The starting design is a 74-residue helical minibinder set against an archaeal AbrB/MazE/SpoVT family DNA-binding domain-containing protein.

Target sequence: MYAKVLKVVGVQGTSHYIVCKHFVAPAGEEIFAVLGEDRVLYVPIDSNVGKEYAVRIVKKTAWNIKKIKVGKVKTSAVYFIPKPFAKTLNIKKGDLVLVLGHDSSLEVIPIKVVVEKLGKFREPLLSS

Starting binder: MKYSSEEMIEALQELVEEFNKYIKDGNSDEILERFRSIKNRELKEAFFAVLKTLLEKVGDEEAIQQAKKILLEN

Predicted starting complex, target first:
């Protein structure tokens, strides 16, 4: 399992992406980016997992699934985060993410999203 | 005390590397005690986020519940 803590890279509020050594598909190939509750999942369209998501697109609205192309900079893959997904997860340039890679998938989990879901336990009344 | 982004990444990456020992040994006690010993709130919350995500991957619900309890002890 590929596992790294990385920074979100981007251009001034218009694009957000991850640069990592793990390729789920060759550069230039289209893949699915799938919005989860606290993550973005990237899978090849023609993998077993990608075939399952293609079936879901046919049966459901595709608001949480987008196609992107795998980018490349030098020897690293580039995974763009679709703008609606970045807005939903409140992802910003410089945010820390946990990146988990398997043979046929990549997950990008914004660390702050997990932390924010614990807000009521972290700041119960700000009474000290 | 505030951690730089680089210090944060290094600390969290060490957790990721040590989590592999937990999977191999099947004993979460050491990683949970290391989590308990973290005093810095910012690091502890980030460490929890990573730990919870990794524990979900292996399905160790008991360790997830213990980590949640430890987070609330602050």
């Amino acid at each position: 399992m590929y596992a790294k803590v990385l920074k979100v890279v981007g251009v001034q509020g218009t694009s957000h992406y991850i640069v990592c050594k793990h390729f789920v598909a060759p550069a230039g190939e289209e893949i699915f980016a799938v919005l989860g509750e606290d993550r973005v999942l990237y899978v090849p369209i023609d993998s077993n997992v990608g075939k399952e998501y293609a079936v879901r697109i046919v049966k459901k609205t595709a608001w949480n699934i987008k196609k992107i192309k795998v980018g490349k900079v030098k020897t690293s893959a580039v995974y763009f985060i679709p703008k609606p997904f970045a807005k939903t997860l409140n992802i910003k340039k410089g945010d820390l993410v946990l990146v988990l890679g398997h043979d046929s998938s990549l997950e990008v989990i914004p660390i702050k999203v997990v932390v924010e879901k614990l807000g009521k336990f972290r700041e119960p009344l700000l009474s000290s | 005390m505030k951690y730089s982004s680089e210090e944060m990444i290094e600390a969290l990456q060490e957790l990721v590397e040590e989590f592999n020992k937990y999977i191999k040994d099947g004993n979460s006690d050491e990683i949970l005690e290391r989590f308990r010993s973290i005093k810095n709130r910012e690091l502890k919350e980030a460490f929890f986020a990573v730990l919870k995500t990794l524990l979900e991957k292996v399905g160790d619900e008991e360790a997830i519940q213990q980590a949640k309890k430890i987070l609330l002890e602050n």

The binder's helix 1 lies on the target's strands, at Ala3, Val5, Lys7 and Leu96. Helix 3 spans target strand residues Leu98 and Leu100 and a helical patch of Ile111, Val114, Val115 and Leu118, whose edge helix 4 also reaches. All structures here are computed, and every verdict on binding is a prediction from scoring a modelled interface, not a measurement. Each step mutates the incumbent, the best binder so far.

What do Glu6→Asp, Leu12→Met and Glu45→Pro do? The glutamates form salt bridges with target Lys7 and Arg122, respectively, and Leu12 rests on target Val5.

Result: The set is predicted to be tolerated, ranking about level, and the incumbent stays. Both bridges vanish, but the binder shifts and Met12 adds target Ile111, so new packing may compensate.

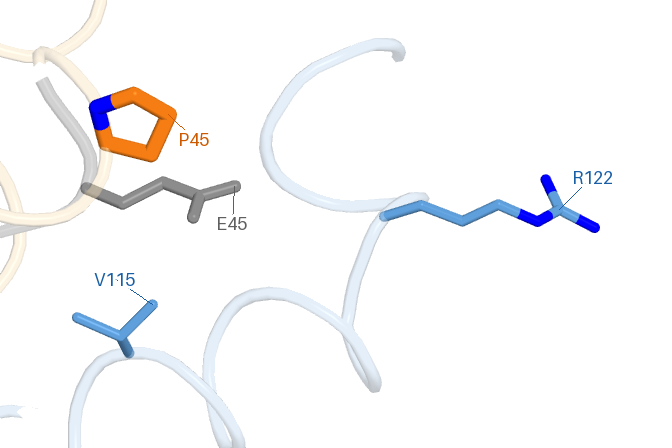
Glu45→Pro is shown with the old side chain gray, the new one orange, and target Val115 and Arg122 blue. Throughout, dashed lines are the polar contacts of just the one model drawn; the text goes by what most predictions agree on, which may be fewer bonds.

What about Arg41→Lys, Ala46→Pro and Lys52→Phe, all in helix 3? Arg41 grazes target Arg122, Ala46 grazes target Ile111 and Val115, and Lys52 has no lasting partner.

Result: The modelled interface improves, and all three mutations carry forward. Lys41 and Pro46 make little contact, while Phe52 meets target Leu118. Covering that hydrophobic side chain plausibly helps, though no mutation is isolated.

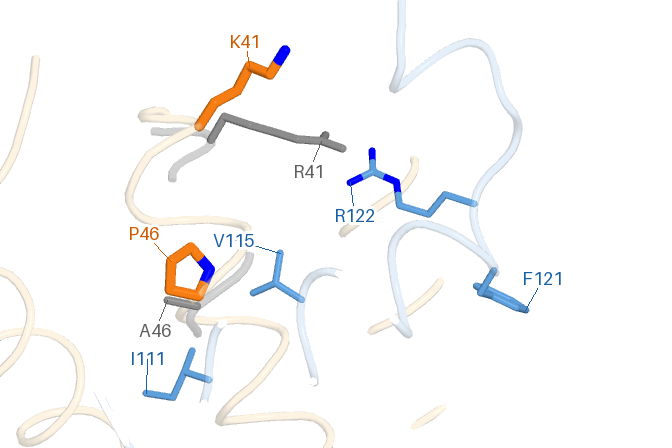
Ala46→Pro and Arg41→Lys appear with target Ile111, Val115, Phe121 and Arg122.

How do Ile9→Leu, Leu12→Pro and Phe52→His fare? Ile9 touches target Val5, Lys7 and Leu96, Leu12 shares Val5, and Phe52 covers target Leu118.

Result: Predicted affinity falls sharply, and the binder cannot be placed reliably. Proline, lacking a backbone hydrogen-bond donor, may disrupt helix 1.

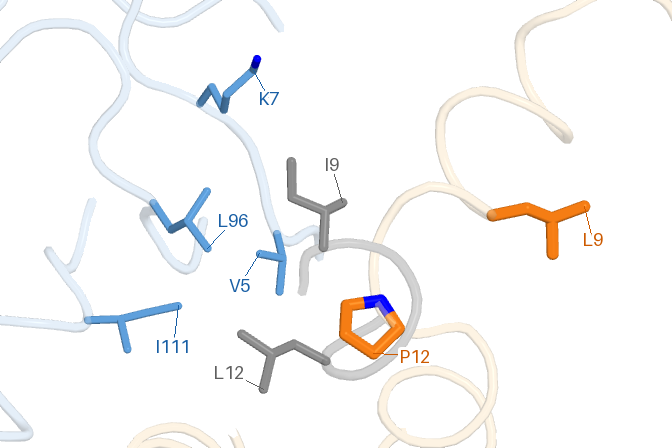
Ile9→Leu and Leu12→Pro are overlaid on the earlier pose, near target Val5, Lys7 and Leu96.

What follows from Pro46→Gly, Leu54→Ile and Lys57→Phe? Pro46 skims the helical patch, and Leu54 contacts target Leu98. Lys57 lies on target Leu100 and pairs with its Glu107, close to its positively charged Arg39.

Result: This variant is far inferior by the score. Ile54 adds target Leu100 and Phe57 meets target His102 and Glu107, but the lost salt bridge and a flexible, disengaged Gly46 may cost more.

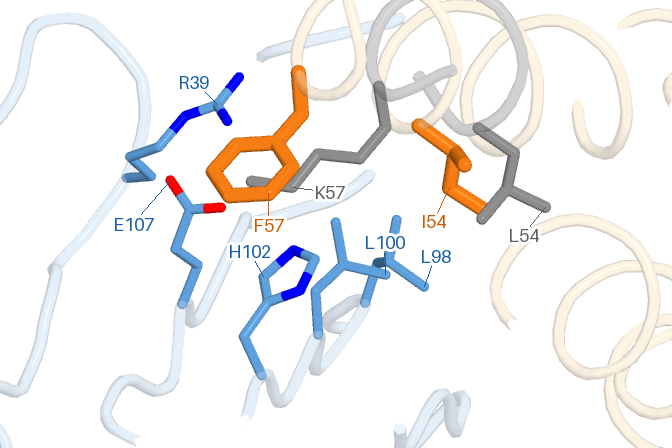
Lys57→Phe and Leu54→Ile appear with target Leu98, Leu100, His102 and Glu107.

And Lys57→Ser alone, replacing that same lysine beside target Arg39, Leu100 and Glu107?

Result: The design is predicted to bind worse. Serine only brushes target Met1 and Leu100, suggesting that lysine's bridge and packing outweigh its repulsion from Arg39 here.

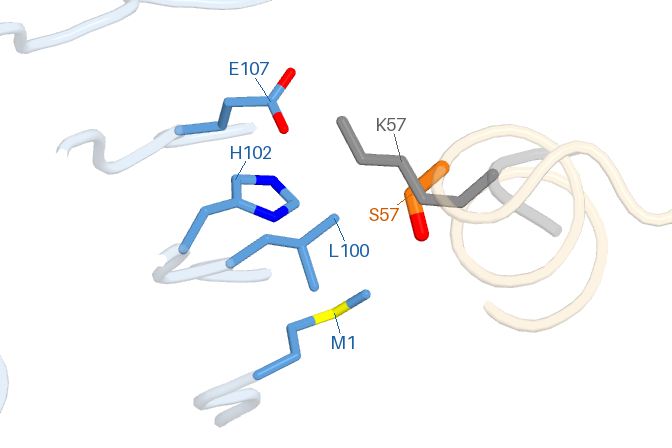
Lys57→Ser is shown with target Met1, Leu100, His102 and Glu107.

What happens with Pro46→Ala, Ala49→Leu and Lys68→Phe? Pro46 skims the helical patch, Ala49 sits on target Val114 and Val115, and Lys68, in helix 4, touches target Phe121.

Result: The modelled interface deteriorates badly, leaving no dependable placement. Leucine may be too bulky for the space at position 49.

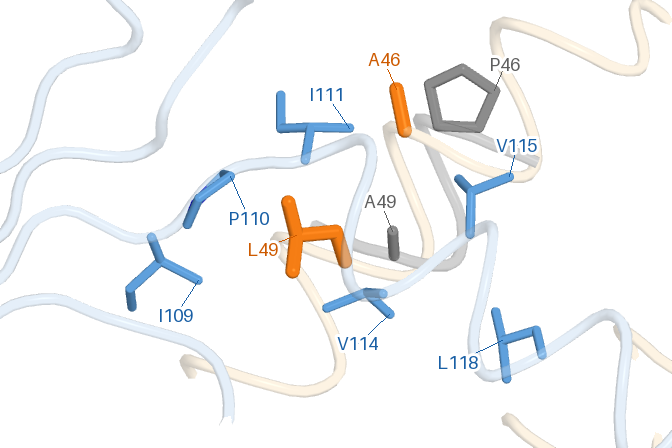
Ala49→Leu and Pro46→Ala appear with target Ile111, Val114, Val115 and Leu118.

What does Ile9→Glu do, where isoleucine contacts target Val5, Lys7 and Leu96?

Result: Predicted affinity rises, giving a new incumbent. Glu9 keeps the Leu96 contact and forms a salt bridge with Lys7, while binder Leu12 and Val16 gain packing. Charge pairing probably helps offset losses elsewhere, including Phe52's contact with target Leu118.

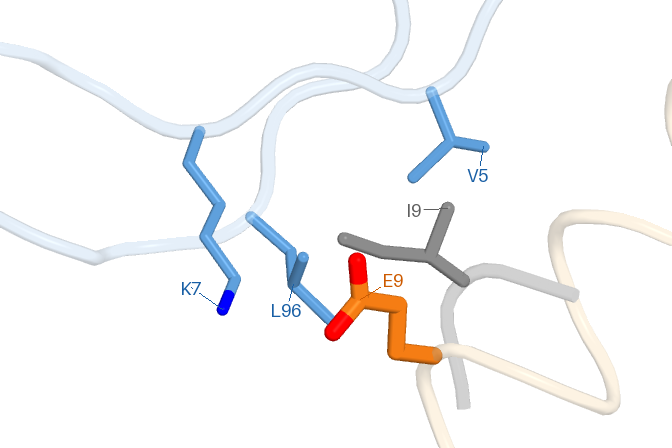
Ile9→Glu is shown with target Val5, Lys7 and Leu96.

How about Leu12→Ile, Asn20→Asp and Lys68→Ile? Leu12 now touches target Val5 and Ile111. The other two hydrogen-bond to the target's backbone, Asn20 at Ala3 and Lys68 at Leu125 and Ser128.

Result: The combination is predicted to be very damaging. The binder shifts, and although Ile12 keeps both partners, Asp20 and Ile68 disengage. Neither side chain can donate a hydrogen bond, a likely cause.

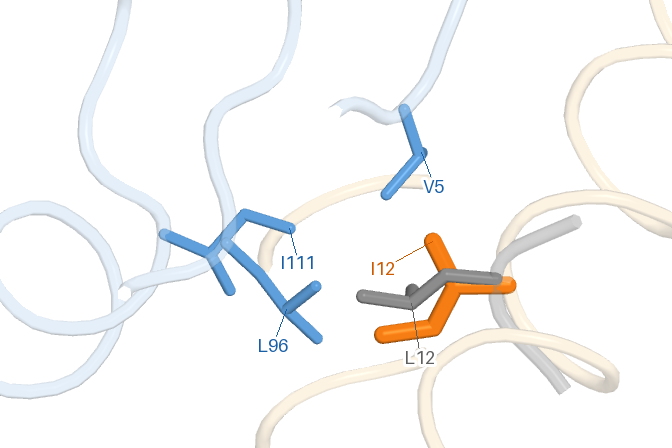
Leu12→Ile appears with target Val5, Leu96 and Ile111.

Where do Glu42→Gly, Glu45→Ile and Lys57→Ser lead? Glu42 has no regular partner, while Glu45 pairs with target Arg122 and Lys57 with target Glu107.

Result: The variant is predicted to bind much worse. Gly42 stays uninvolved, and Ile45 and Ser57 make only glancing contacts. Losing both bridges probably hurts, and glycine may loosen helix 3.

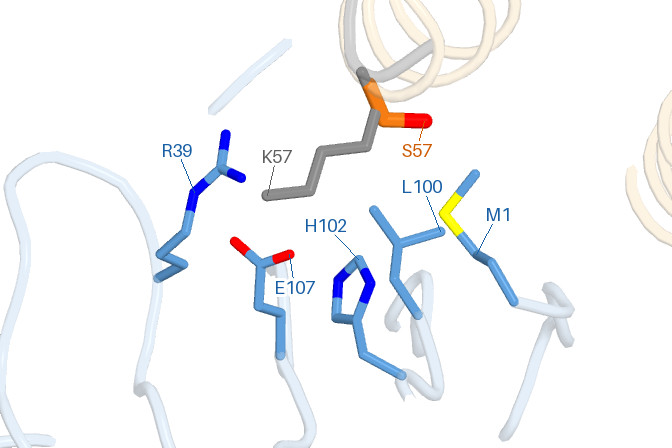
Lys57→Ser is shown with target Met1, Arg39, Leu100 and Glu107.

What comes of Leu12→Trp, Asn20→Asp and Leu72→Ala? Leu12 lies against target Val5 and Ile111, Asn20 bonds to target Ala3, and Leu72 brushes target Arg122 and Leu126.

Result: Predicted affinity falls steeply, with no trustworthy pose. Tryptophan may overfill its site, while aspartate again removes a donor.

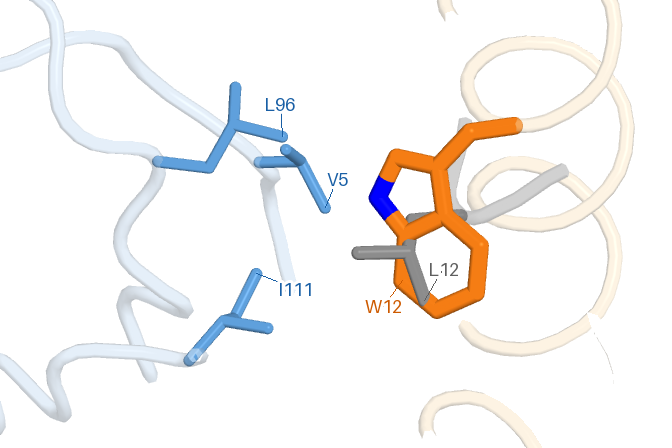
Leu12→Trp is overlaid on the earlier pose, beside target Val5, Leu96 and Ile111.

What would you expect from Glu9→Val, Lys57→Ala and Lys68→Arg? The original residues engage the target's Lys7, Glu107 and C-terminal backbone, respectively.

Result: The design is inferior by the score. In a shifted pose, Val9 packs on target Lys7 and Leu96, while Ala57 and Arg68 hardly engage. A bridge from binder Glu6 to Lys7 may partly cushion the lost polar contacts.

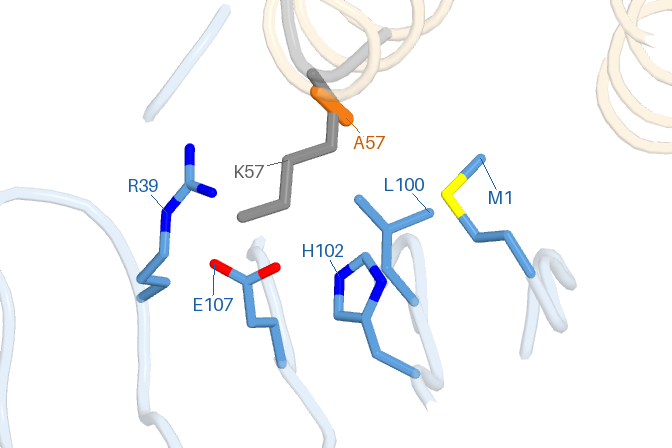
Lys57→Ala appears with target Met1, Arg39, Leu100 and Glu107.

How do Glu9→Gln, Thr53→Asp and Leu54→Met compare? Glu9 pairs with target Lys7, Thr53 grazes target Arg39, Leu98, Ile109 and Val114, and Leu54 rests on that same Leu98.

Result: The modelled interface deteriorates greatly. Gln9 bonds to the backbone of target Val5 and Asp53 bridges to Arg39, but position 9 loses its bridge and Met54 packs loosely. A charge among hydrophobic residues may also be costly.

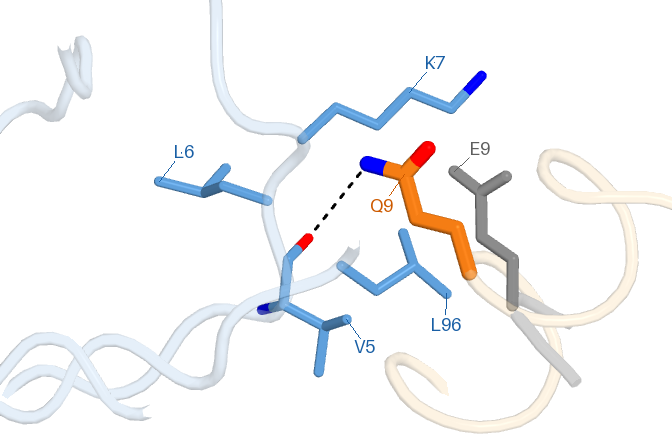
Glu9→Gln is shown with target Val5, Leu6, Lys7 and Leu96.

What of three aromatics, Thr53→Tyr, Leu54→Phe and Lys68→Trp? Thr53 and Leu54 face target Leu98, and Lys68 holds the target's C-terminal backbone.

Result: They are predicted to be severely damaging, and no reliable complex emerges. The rings may crowd helix 3 away from the target.

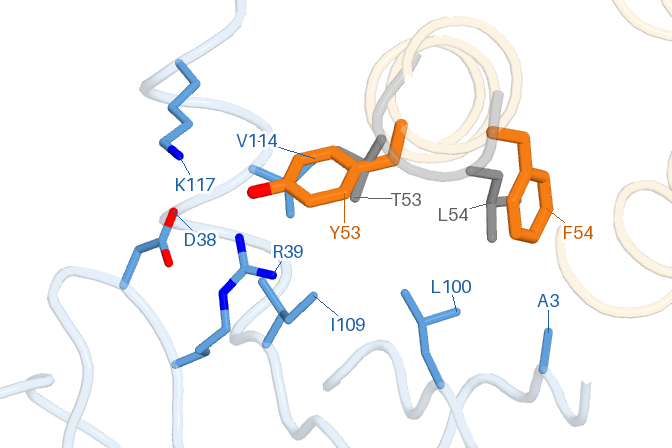
Thr53→Tyr and Leu54→Phe appear with target Arg39, Leu100, Ile109 and Val114.

And Phe47→Tyr, Thr53→Val and Lys57→Ser? Phe47 has no consistent target contact, Thr53 lightly touches target Leu98 and Val114, and Lys57 bridges to target Glu107.

Result: This design is superior by the score and becomes the incumbent. Tyr47 stays off the interface and Ser57 gives up the bridge, but Val53 settles onto Leu98 and Val114, and binder Val58 reaches target Met1. Since Lys57→Ser alone hurts an earlier incumbent, trading threonine's hydroxyl for a methyl is the likeliest benefit, though it is not isolated.

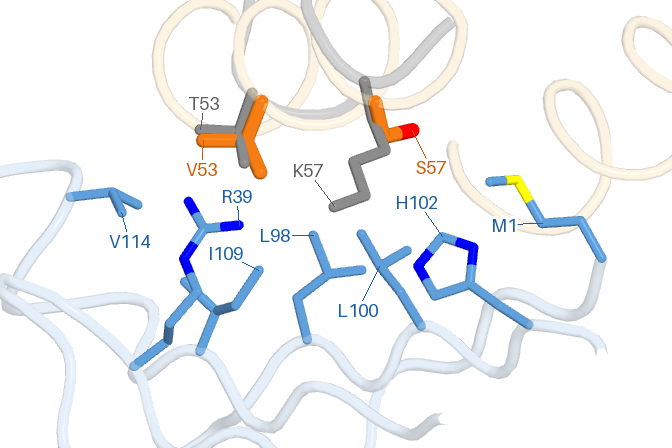
Lys57→Ser and Thr53→Val are shown with target Met1, Leu98, Leu100 and Val114.

What do Glu9→Ala, Pro46→Ala and Ala49→Ile bring? Glu9 pairs with target Lys7, Pro46 now rests on target Val115, and Ala49 touches target Val114, Val115 and Leu118.

Result: Predicted affinity falls a long way. Ala46 and Ile49 keep the same partners, but Ala9 loses the bridge. Binder Phe48 and Val53 also lose packing, so isoleucine may act as a wedge.

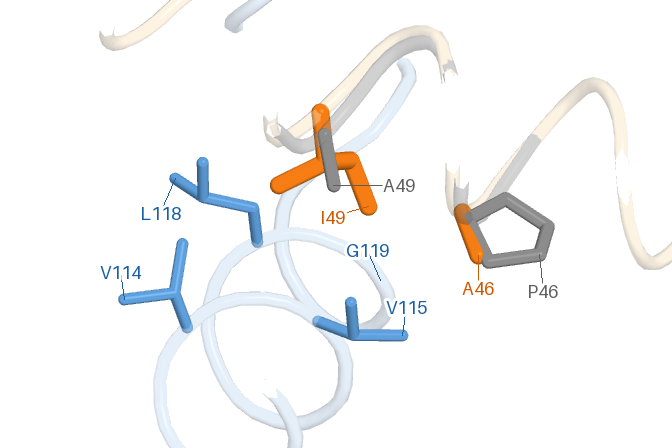
Ala49→Ile and Pro46→Ala appear with target Val114, Val115 and Leu118.

How does the binder respond to Glu9→Leu, Leu12→Lys and Glu45→Arg? The glutamates pair with target Lys7 and Arg122, and Leu12 contacts target Val5 and Ile111.

Result: It is predicted to bind far worse, and its position becomes uncertain. Plausibly, Lys12 buries a charge, Arg45 repels Arg122, and neither bridge survives.

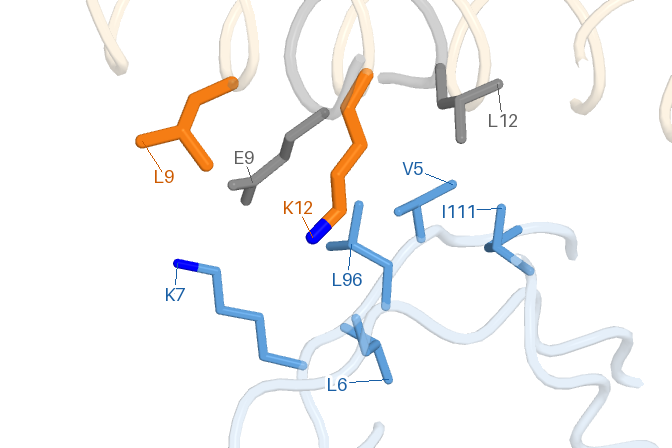
Leu12→Lys and Glu9→Leu are overlaid on the earlier pose, near target Val5, Lys7, Leu96 and Ile111.

What does Glu9→Pro do alone, where glutamate meets target Lys7 and Leu96?

Result: The modelled interface deteriorates sharply. Pro9 retains only Leu96. The missing bridge probably matters, and proline may also distort helix 1.

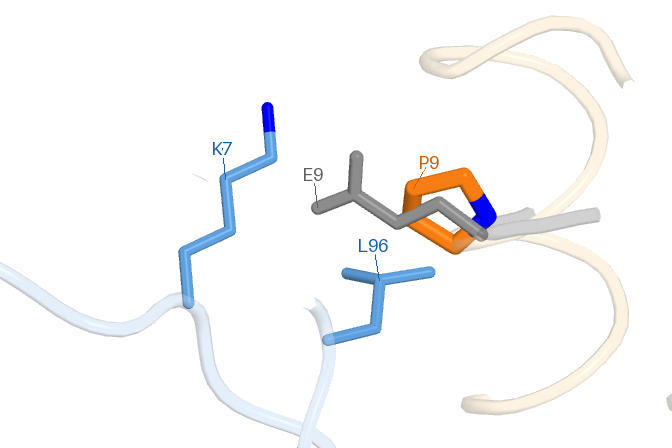
Glu9→Pro is shown with target Lys7 and Leu96.

What about Met8→Pro, Ile23→Ala and Leu71→Phe? Met8 skims target Ile111, Ile23 covers target Met1, and Leu71 touches target Leu126.

Result: The variant is far inferior by the score. The binder shifts, Pro8 and Ala23 make little or no contact, and Phe71 moves to target Leu118 and Arg122. Weakened packing along helix 1 may be responsible.

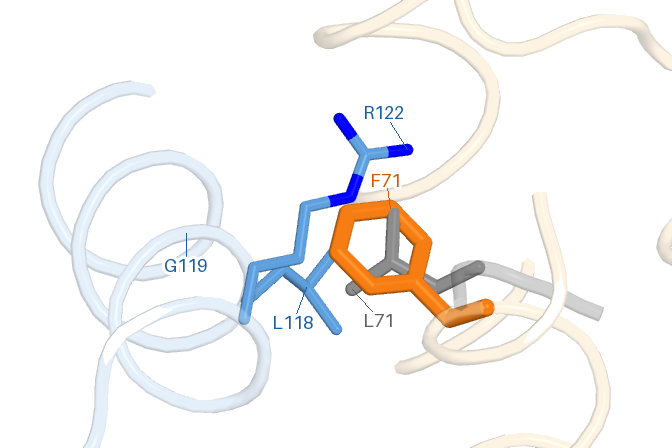
Leu71→Phe appears with target Leu118, Gly119 and Arg122, the old binder overlaid on the new pose.

The best design overall carries Ile9→Glu, Arg41→Lys, Ala46→Pro, Phe47→Tyr, Lys52→Phe, Thr53→Val and Lys57→Ser. It is predicted to bind far better than the start, with a confidently modelled interface.

Final binder: MKYSSEEMEEALQELVEEFNKYIKDGNSDEILERFRSIKNKELKEPYFAVLFVLLESVGDEEAIQQAKKILLEN

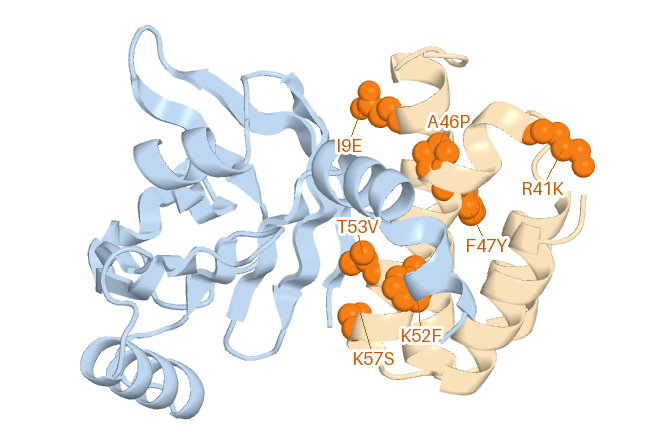
The whole final complex shows the target pale blue, the binder pale orange, and side chains differing from the start as orange spheres.

So what does this target want? Along helix 1, the predictions favor glutamate at position 9, facing target Lys7, the only gain traced to a single mutation. They also favor a medium-sized hydrophobic residue at 12, with Val16, Phe19 and Ile23 packing on the target's N-terminal stretch and Gln13 and Asn20 bonding to its backbone.

Along helices 3 and 4, they favor Glu45 opposite target Arg122, a small alanine at 49, compact hydrophobic Val53 and Leu54 over target Leu98, Phe48 and Phe52 against the target's helical leucines, and Lys68 bonding to its C-terminal backbone. They disfavor proline in helix 1, bulk or charge at 12 and 53, larger residues at 49, and loss of the donors at 20 and 68, although most of these warnings rest on mutations made together.